# Editing a minibinder against ribosomal protein uL14c

The target is large ribosomal subunit protein uL14c.

Target sequence: MIQPQTLLNVADNSGARELMCIRIIGASNRRYAHIGDVIVAVIKKAVPNTPLERSEVIRAVIVRTCKELKRENGMIIRYDDNAAVVIDQEGNPKGTRIFGAIARELRQLNFTKIISLAPEVL

Starting binder sequence: PEPRVNTEAFPFAAMSDGELREFFEATFRAYMASNGGRASPEQAERFIQQFREKVSERRLEMMRRWAARLMQ

Computed backbone of the complex, before any changes:
């Protein structure tokens, strides 16, 4: 379950490697973030010599979660980690590549650019 | 290094005052946590000044009040 203080892998090549969630963005101010939720996060690990730096506060969208999802066909899916993609104010990815599988629900949530960059959509 | 907010990533003008408060408090708490759990008045003002070109003077004054409460 993703909440403030949860560490997340970064599923893109933006330069960030690990994030810590500090707030879930939304009117509900929910206790847990789900696939497609946008979070405020702080960068805990970053690749050297990139525009993104450790301790920078950024915006990210959840693309994988360890929490089980029950889909309409009765299938239960769960990802191996909690992961996010760094985004700009308009929801566009900062990176040019997505690593690993991401949730197909992101398409209906209008993250089509992220979907197009992903190697696998489950 | 001192935490900084990527202010270009967030739509501050579209946030309500309540949304801005929640954003500010969460980020300022993260700042304080990286700074030994506290901030001096000068450090708080430097943190707040990151927003100066993105929010109104009224909202900057609100941030000063929110920070002061959190520093107690």
């Amino acid at each position: 379950m993703i909440q403030p203080q949860t560490l997340l892998n970064v599923a893109d090549n933006s330069g960030a490697r690990e994030l810590m969630c500090i707030r879930i963005i939304g009117a509900s101010n929910r206790r847990y973030a789900h696939i497609g939720d946008v979070i405020v996060a702080v960068i805990k690990k970053a690749v050297p010599n990139t525009p993104l730096e450790r301790s920078e506060v950024i915006r990210a969208v959840i693309v994988r979660t360890c929490k089980e999802l029950k889909r309409e066909n009765g299938m239960i899916i769960r990802y191996d980690d909690n992961a996010a993609v760094v985004i700009d104010q308009e929801g566009n990815p900062k990176g040019t590549r997505i690593f690993g599988a991401i949730a197909r629900e992101l398409r209906q949530l209008n993250f089509t650019k992220i979907i197009s960059l992903a190697p696998e959509v489950l | 290094p001192e935490p900084r907010v990527n202010t270009e990533a967030f739509p501050f003008a579209a946030m309500s005052d309540g949304e801005l408060r929640e954003f500010f408090e969460a980020t300022f708490r993260a700042y304080m946590a990286s700074n030994g759990g506290r901030a001096s008045p000068e450090q708080a003002e430097r943190f707040i000044q990151q927003f100066r070109e993105k929010v109104s003077e009224r909202r900057l004054e609100m941030m000063r009040r929110w920070a002061a409460r959190l520093m107690q």

Every structure and every change in binding described here is a computational prediction, and none has been checked by experiment.

## Trial 1: F23Y

Q: In the binder's first helix, F23 rests against target V40. What happens if it gains a hydroxyl group?

A: Predicted binding is sharply reduced, and the variant has no reliable placement on the target. The likely problem is putting a polar group against a nonpolar surface, where it may find no hydrogen-bond partner.

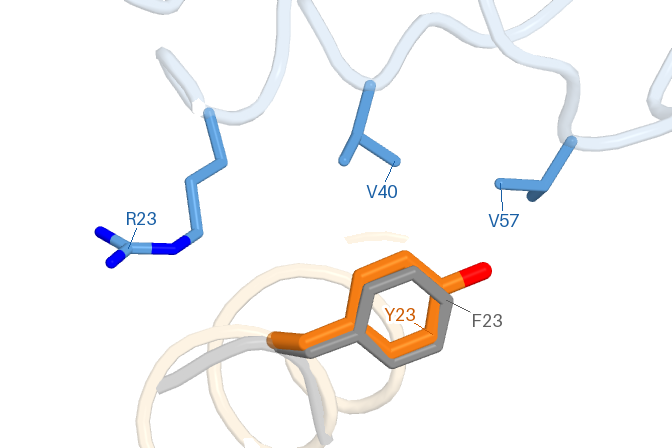
F23Y near target R23, V40 and V57, overlaid on the earlier pose, with the old side chain gray, the new one orange and target residues blue. Each close-up shows one of several predicted models, with close polar atoms joined by dashes; the description keeps to bonds found in a majority of the models.

## Trial 2: A13K

Q: Binder A13 is a loop residue with no steady target contact. Does a lysine here make a difference?

A: Predicted binding is essentially unchanged. The lysine finds no lasting partner either, so the starting design remains the best design so far.

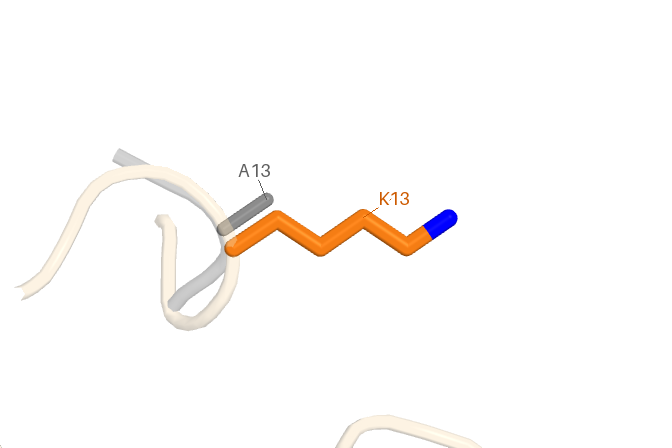
A13K, with no target residue close enough to draw.

## Trial 3: F23A

Q: What if binder F23, the ring against target V40, shrinks to alanine?

A: The modelled interface deteriorates severely, leaving no trustworthy pose. A methyl group probably cannot fill the space the ring occupied. Together with F23Y, this suggests the site needs bulk that is also nonpolar.

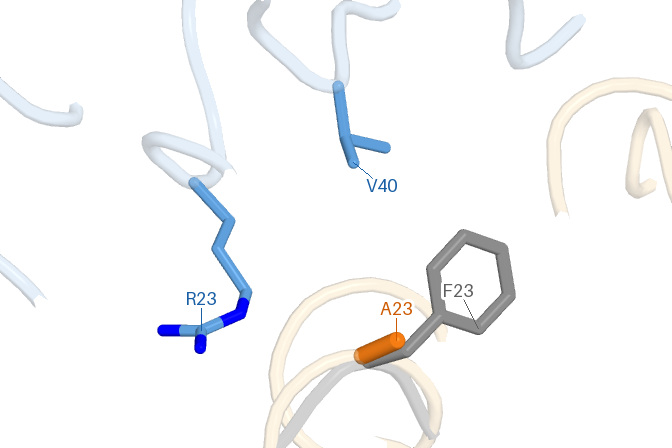
F23A near target R23 and V40, overlaid on the earlier pose.

## Trial 4: E22R

Q: Binder E22, in the first helix, lies against target R23 and forms a salt bridge with it. How does arginine fare in its place?

A: Predicted binding is greatly reduced, and the binding mode becomes uncertain. Reversing the charge would replace an attraction with repulsion between arginines, which likely explains the loss.

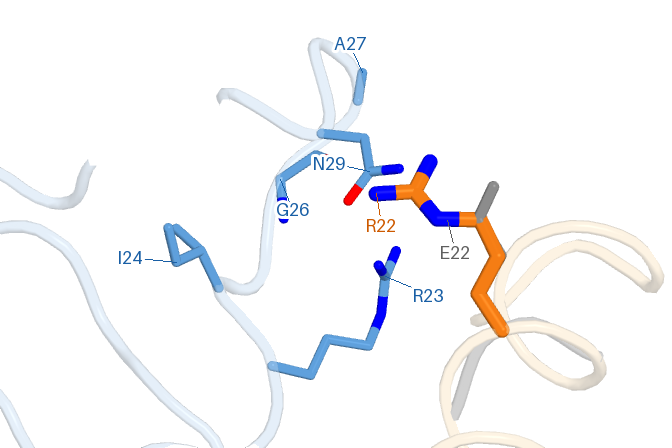
E22R near target R23, I24, G26, A27 and N29, overlaid on the earlier pose.

## Trial 5: R4Q

Q: In the binder's N-terminal loop, R4 forms salt bridges with target E53 and E56, leans on E56 and makes a backbone hydrogen bond with V57. What does a neutral glutamine do here?

A: Predicted binding is reduced, and the variant's position on the target is in doubt. Glutamine can hydrogen-bond but cannot form salt bridges, so the missing positive charge is the probable cause.

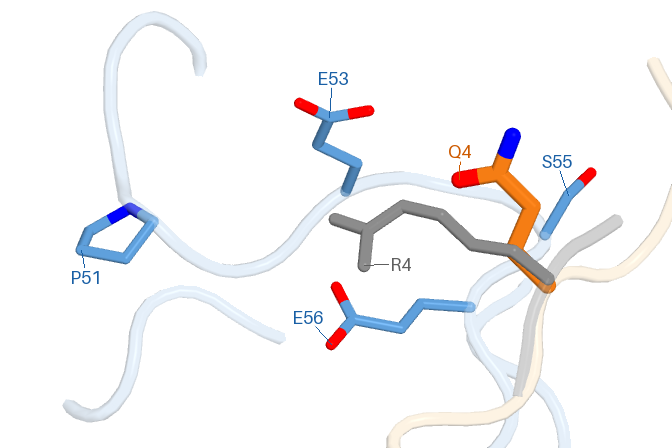
R4Q near target P51, E53, S55 and E56.

## Trial 6: A30E

Q: Binder A30, in the first helix, sits against target I22. What follows from swapping it for glutamate?

A: The modelled interface deteriorates badly, with no dependable pose. Glutamate is both larger and charged, and either property could be unwelcome against isoleucine. This trial cannot separate the two.

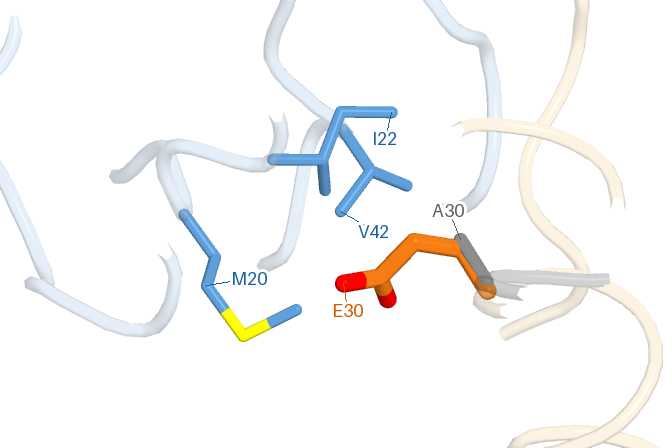
A30E near target M20, I22 and V42, overlaid on the earlier pose.

## Trial 7: R4K

Q: Can lysine stand in for binder R4, which pairs with target E53 and E56 and bonds to the V57 backbone?

A: Predicted binding stays about the same, and R4 is retained. Lysine preserves the salt bridges, the packing on E56 and the backbone bond. Set beside R4Q, this suggests that positive charge matters more than arginine's particular shape.

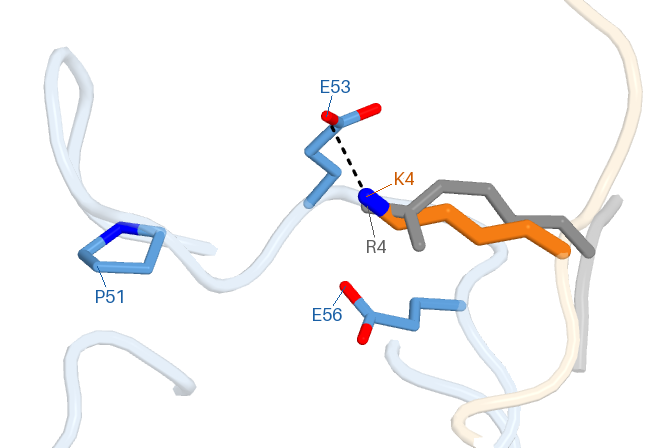
R4K near target P51, E53 and E56.

## Trial 8: F10M

Q: The loop residue F10 of the binder lies across target V40, I58 and R59. How does methionine compare?

A: Predicted binding is much reduced, and no convincing pose emerges. Being nonpolar is apparently not enough: a slim, flexible chain probably cannot cover this patch as a broad, rigid ring does.

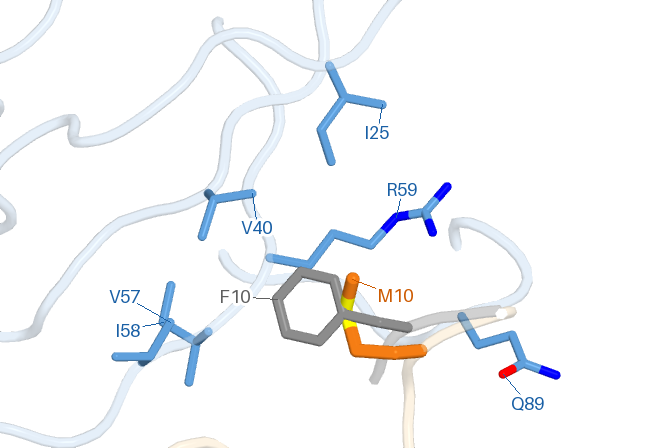
F10M near target I25, V40, V57, I58, R59 and Q89, overlaid on the earlier pose.

## Trial 9: T27V

Q: Binder T27, in the first helix, only grazes target I22, V40 and V57. What happens when its hydroxyl becomes a methyl?

A: The modelled interface improves, and T27V is carried forward as the best design so far. V27 now presses against target I22. Valine has nearly the shape of threonine, so the gain likely comes from a better chemical match with these nonpolar neighbours.

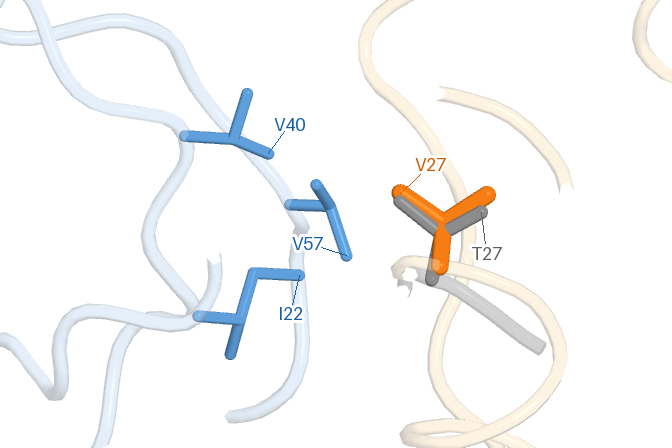
T27V near target I22, V40 and V57.

## Trial 10: A9L

Q: Binder A9, in the loop, contacts the target through a backbone hydrogen bond with Q89. What does a leucine side chain change?

A: Predicted binding is greatly improved, and A9L joins T27V in the best design so far. L9 keeps the backbone bond and settles against target I58, D88 and K94. It probably covers surface that alanine could not reach, including the carbon-rich parts of the charged residues.

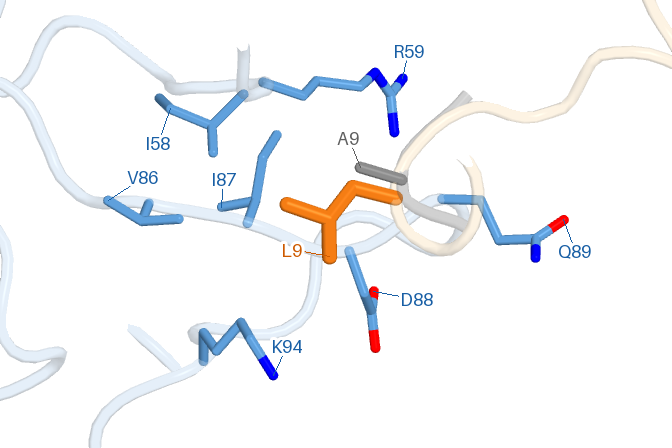
A9L near target I58, R59, V86, I87, D88, Q89 and K94.

## Trial 11: P3L

Q: Near the binder's N-terminus, P3 just brushes target S55 and V57. How does leucine do here?

A: The modelled interface improves, so P3L is kept alongside T27V and A9L. L3 nestles against target V42 and V57, although binder P1 no longer packs against target S55. The added nonpolar contact seems to outweigh that loss.

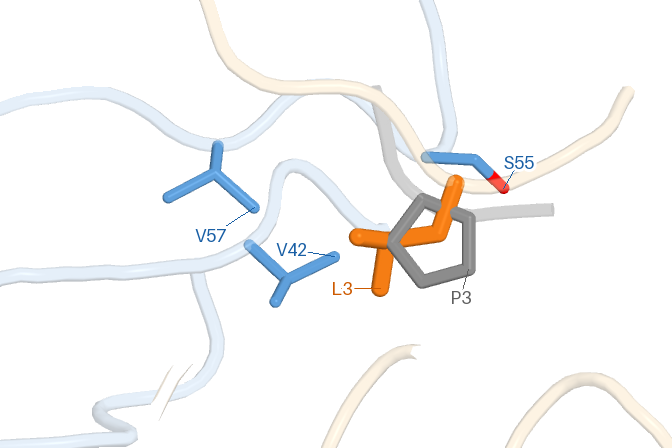
P3L near target V42, S55 and V57.

## Trial 12: P11N

Q: In the best design so far, loop residue P11 rests on target R59 and Q89. What is the effect of asparagine?

A: Predicted binding is about the same, and P11 stays. N11 still meets target Q89 but not R59, and binder F10 loses a contact with target V57. The contacts alone do not explain why these losses cost so little.

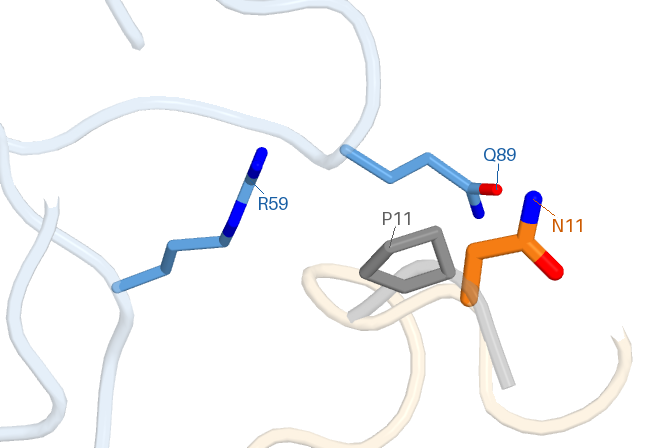
P11N near target R59 and Q89.

## Trial 13: E42A

Q: Binder E42, in the second helix, has no consistent contact with the target. Does trimming it to alanine matter?

A: The modelled interface holds steady, and the edit is not adopted. Alanine also stays clear of the target, so this charge appears to contribute little.

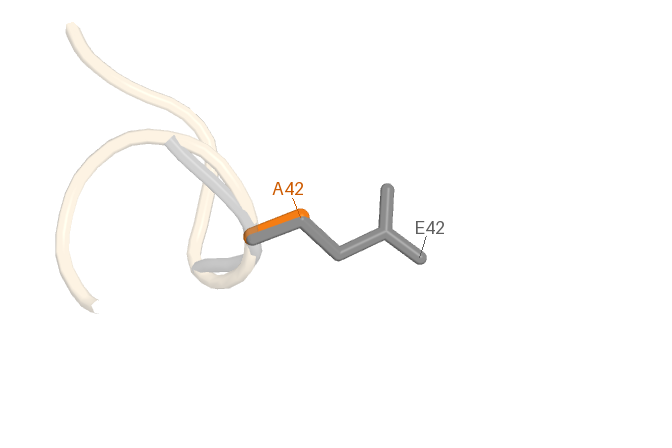
E42A, with no target residue close enough to draw.

## Trial 14: E22D

Q: What if binder E22, the salt-bridge partner of target R23, is shortened to aspartate?

A: There is no appreciable change in predicted binding, and E22 remains. D22 keeps both the packing and the salt bridge. Given E22R, the sign of the charge seems more important than the side chain's length.

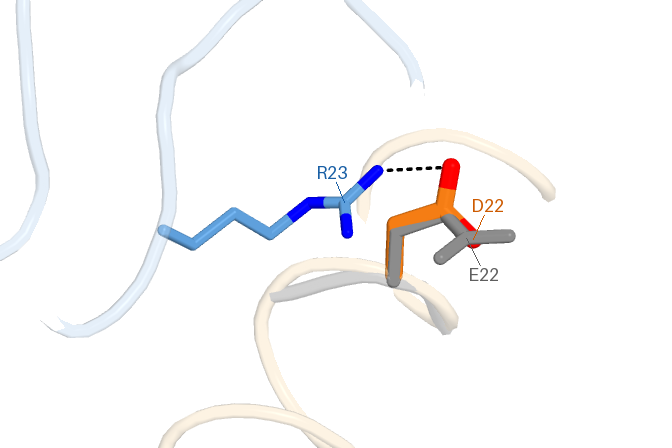
E22D near target R23.

## Trial 15: P1L

Q: The binder's first residue, P1, touches target R54 and hydrogen-bonds through its backbone to S55. What does leucine do at this end of the chain?

A: Predicted binding is effectively unchanged, so P1 is left in place. L1 still touches target R54 but lacks the bond to S55. Chain ends are often mobile, which may be why that bond counts for little.

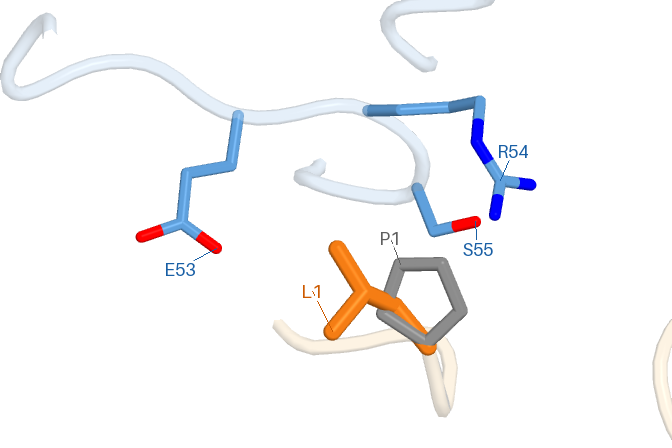
P1L near target E53, R54 and S55.

## Trial 16: Q49M

Q: Binder Q49, in the second helix, makes no persistent target contact. Does methionine alter the picture?

A: The modelled interface neither improves nor deteriorates, and Q49 is kept. M49 does not engage the target either, so its nonpolar side chain presumably has nothing there to cover.

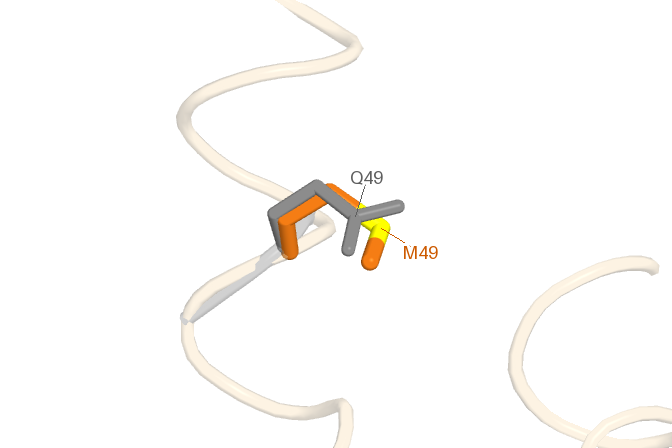
Q49M, with no target residue close enough to draw.

## Trial 17: N6Y

Q: Binder N6, in the loop, lies against target E56, hydrogen-bonds to it and pairs with the V57 backbone. How does tyrosine compare?

A: Predicted binding is reduced, and the edit is dropped. Y6 keeps the backbone bond, reaches target L52, I58 and K94, and hydrogen-bonds to K94. However, it gives up E56, and binder L3 comes away from target V42. The ring may shift the loop enough to cost more than its new contacts supply.

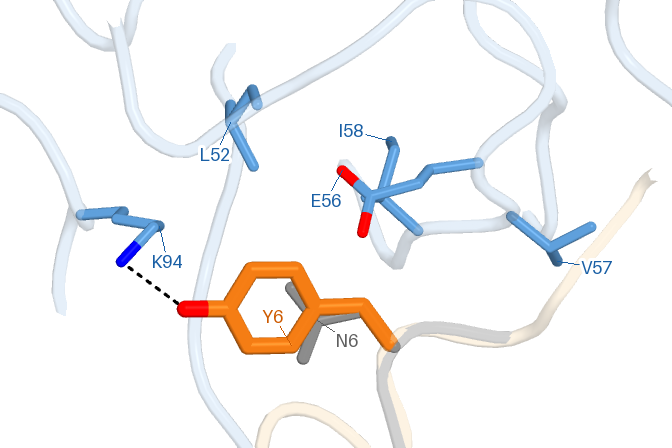
N6Y near target L52, E56, V57, I58 and K94.

## Trial 18: L9M

Q: Binder L9 sits against target I58, D88 and K94, with a backbone bond to Q89. What happens with methionine?

A: Predicted binding holds roughly level, and L9 stays. M9 trades target D88 for V86 while keeping the other contacts. This site appears to accept a sizeable nonpolar side chain, whether branched or straight.

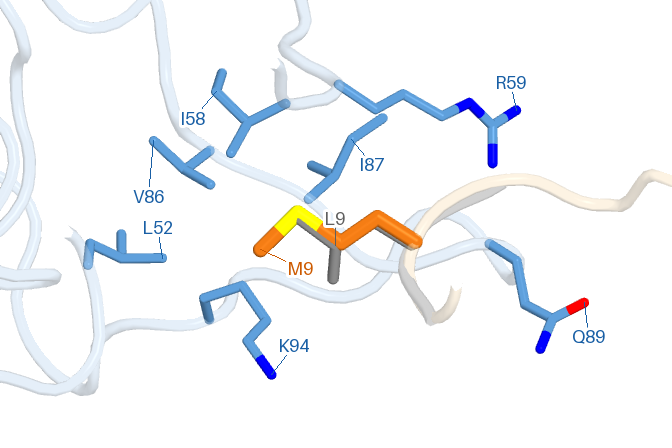
L9M near target L52, I58, R59, V86, I87, Q89 and K94.

## What the target wants from a binder

The best design overall is P3L/A9L/T27V. Its predicted binding is greatly improved over the start, and its interface is modelled with confidence.

Final binder sequence: PELRVNTELFPFAAMSDGELREFFEAVFRAYMASNGGRASPEQAERFIQQFREKVSERRLEMMRRWAARLMQ

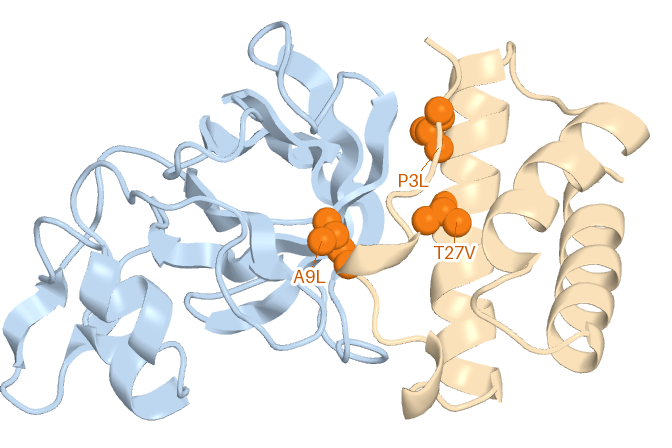
The whole final complex, with the target pale blue, the binder pale orange and side chains that differ from the start as orange spheres.

The predictions favor nonpolar side chains over the target's strand residues I22, V40, V42, V57 and I58. On the binder, that means phenylalanine at positions 10 and 23, leucine at 3, leucine or methionine at 9, valine at 27 and alanine at 30.

They also favor complementary charges: arginine or lysine at binder position 4 for target E53 and E56, and glutamate or aspartate at 22 for target R23. Asparagine at 6 supplies a hydrogen bond to target E56, while the backbone at binder positions 4, 6 and 9 ties the loop to target S55, V57 and Q89. Binder positions 1 and 11 tolerate the edits tried, as do 13, 42 and 49, which make no steady target contact.

The changes to avoid, according to the predictions, are neutralizing the charge at binder position 4, reversing it at 22, shrinking the side chain at 10 or 23, putting a hydroxyl or charge against the nonpolar surface at 23, 27 or 30, and placing a bulky tyrosine at 6.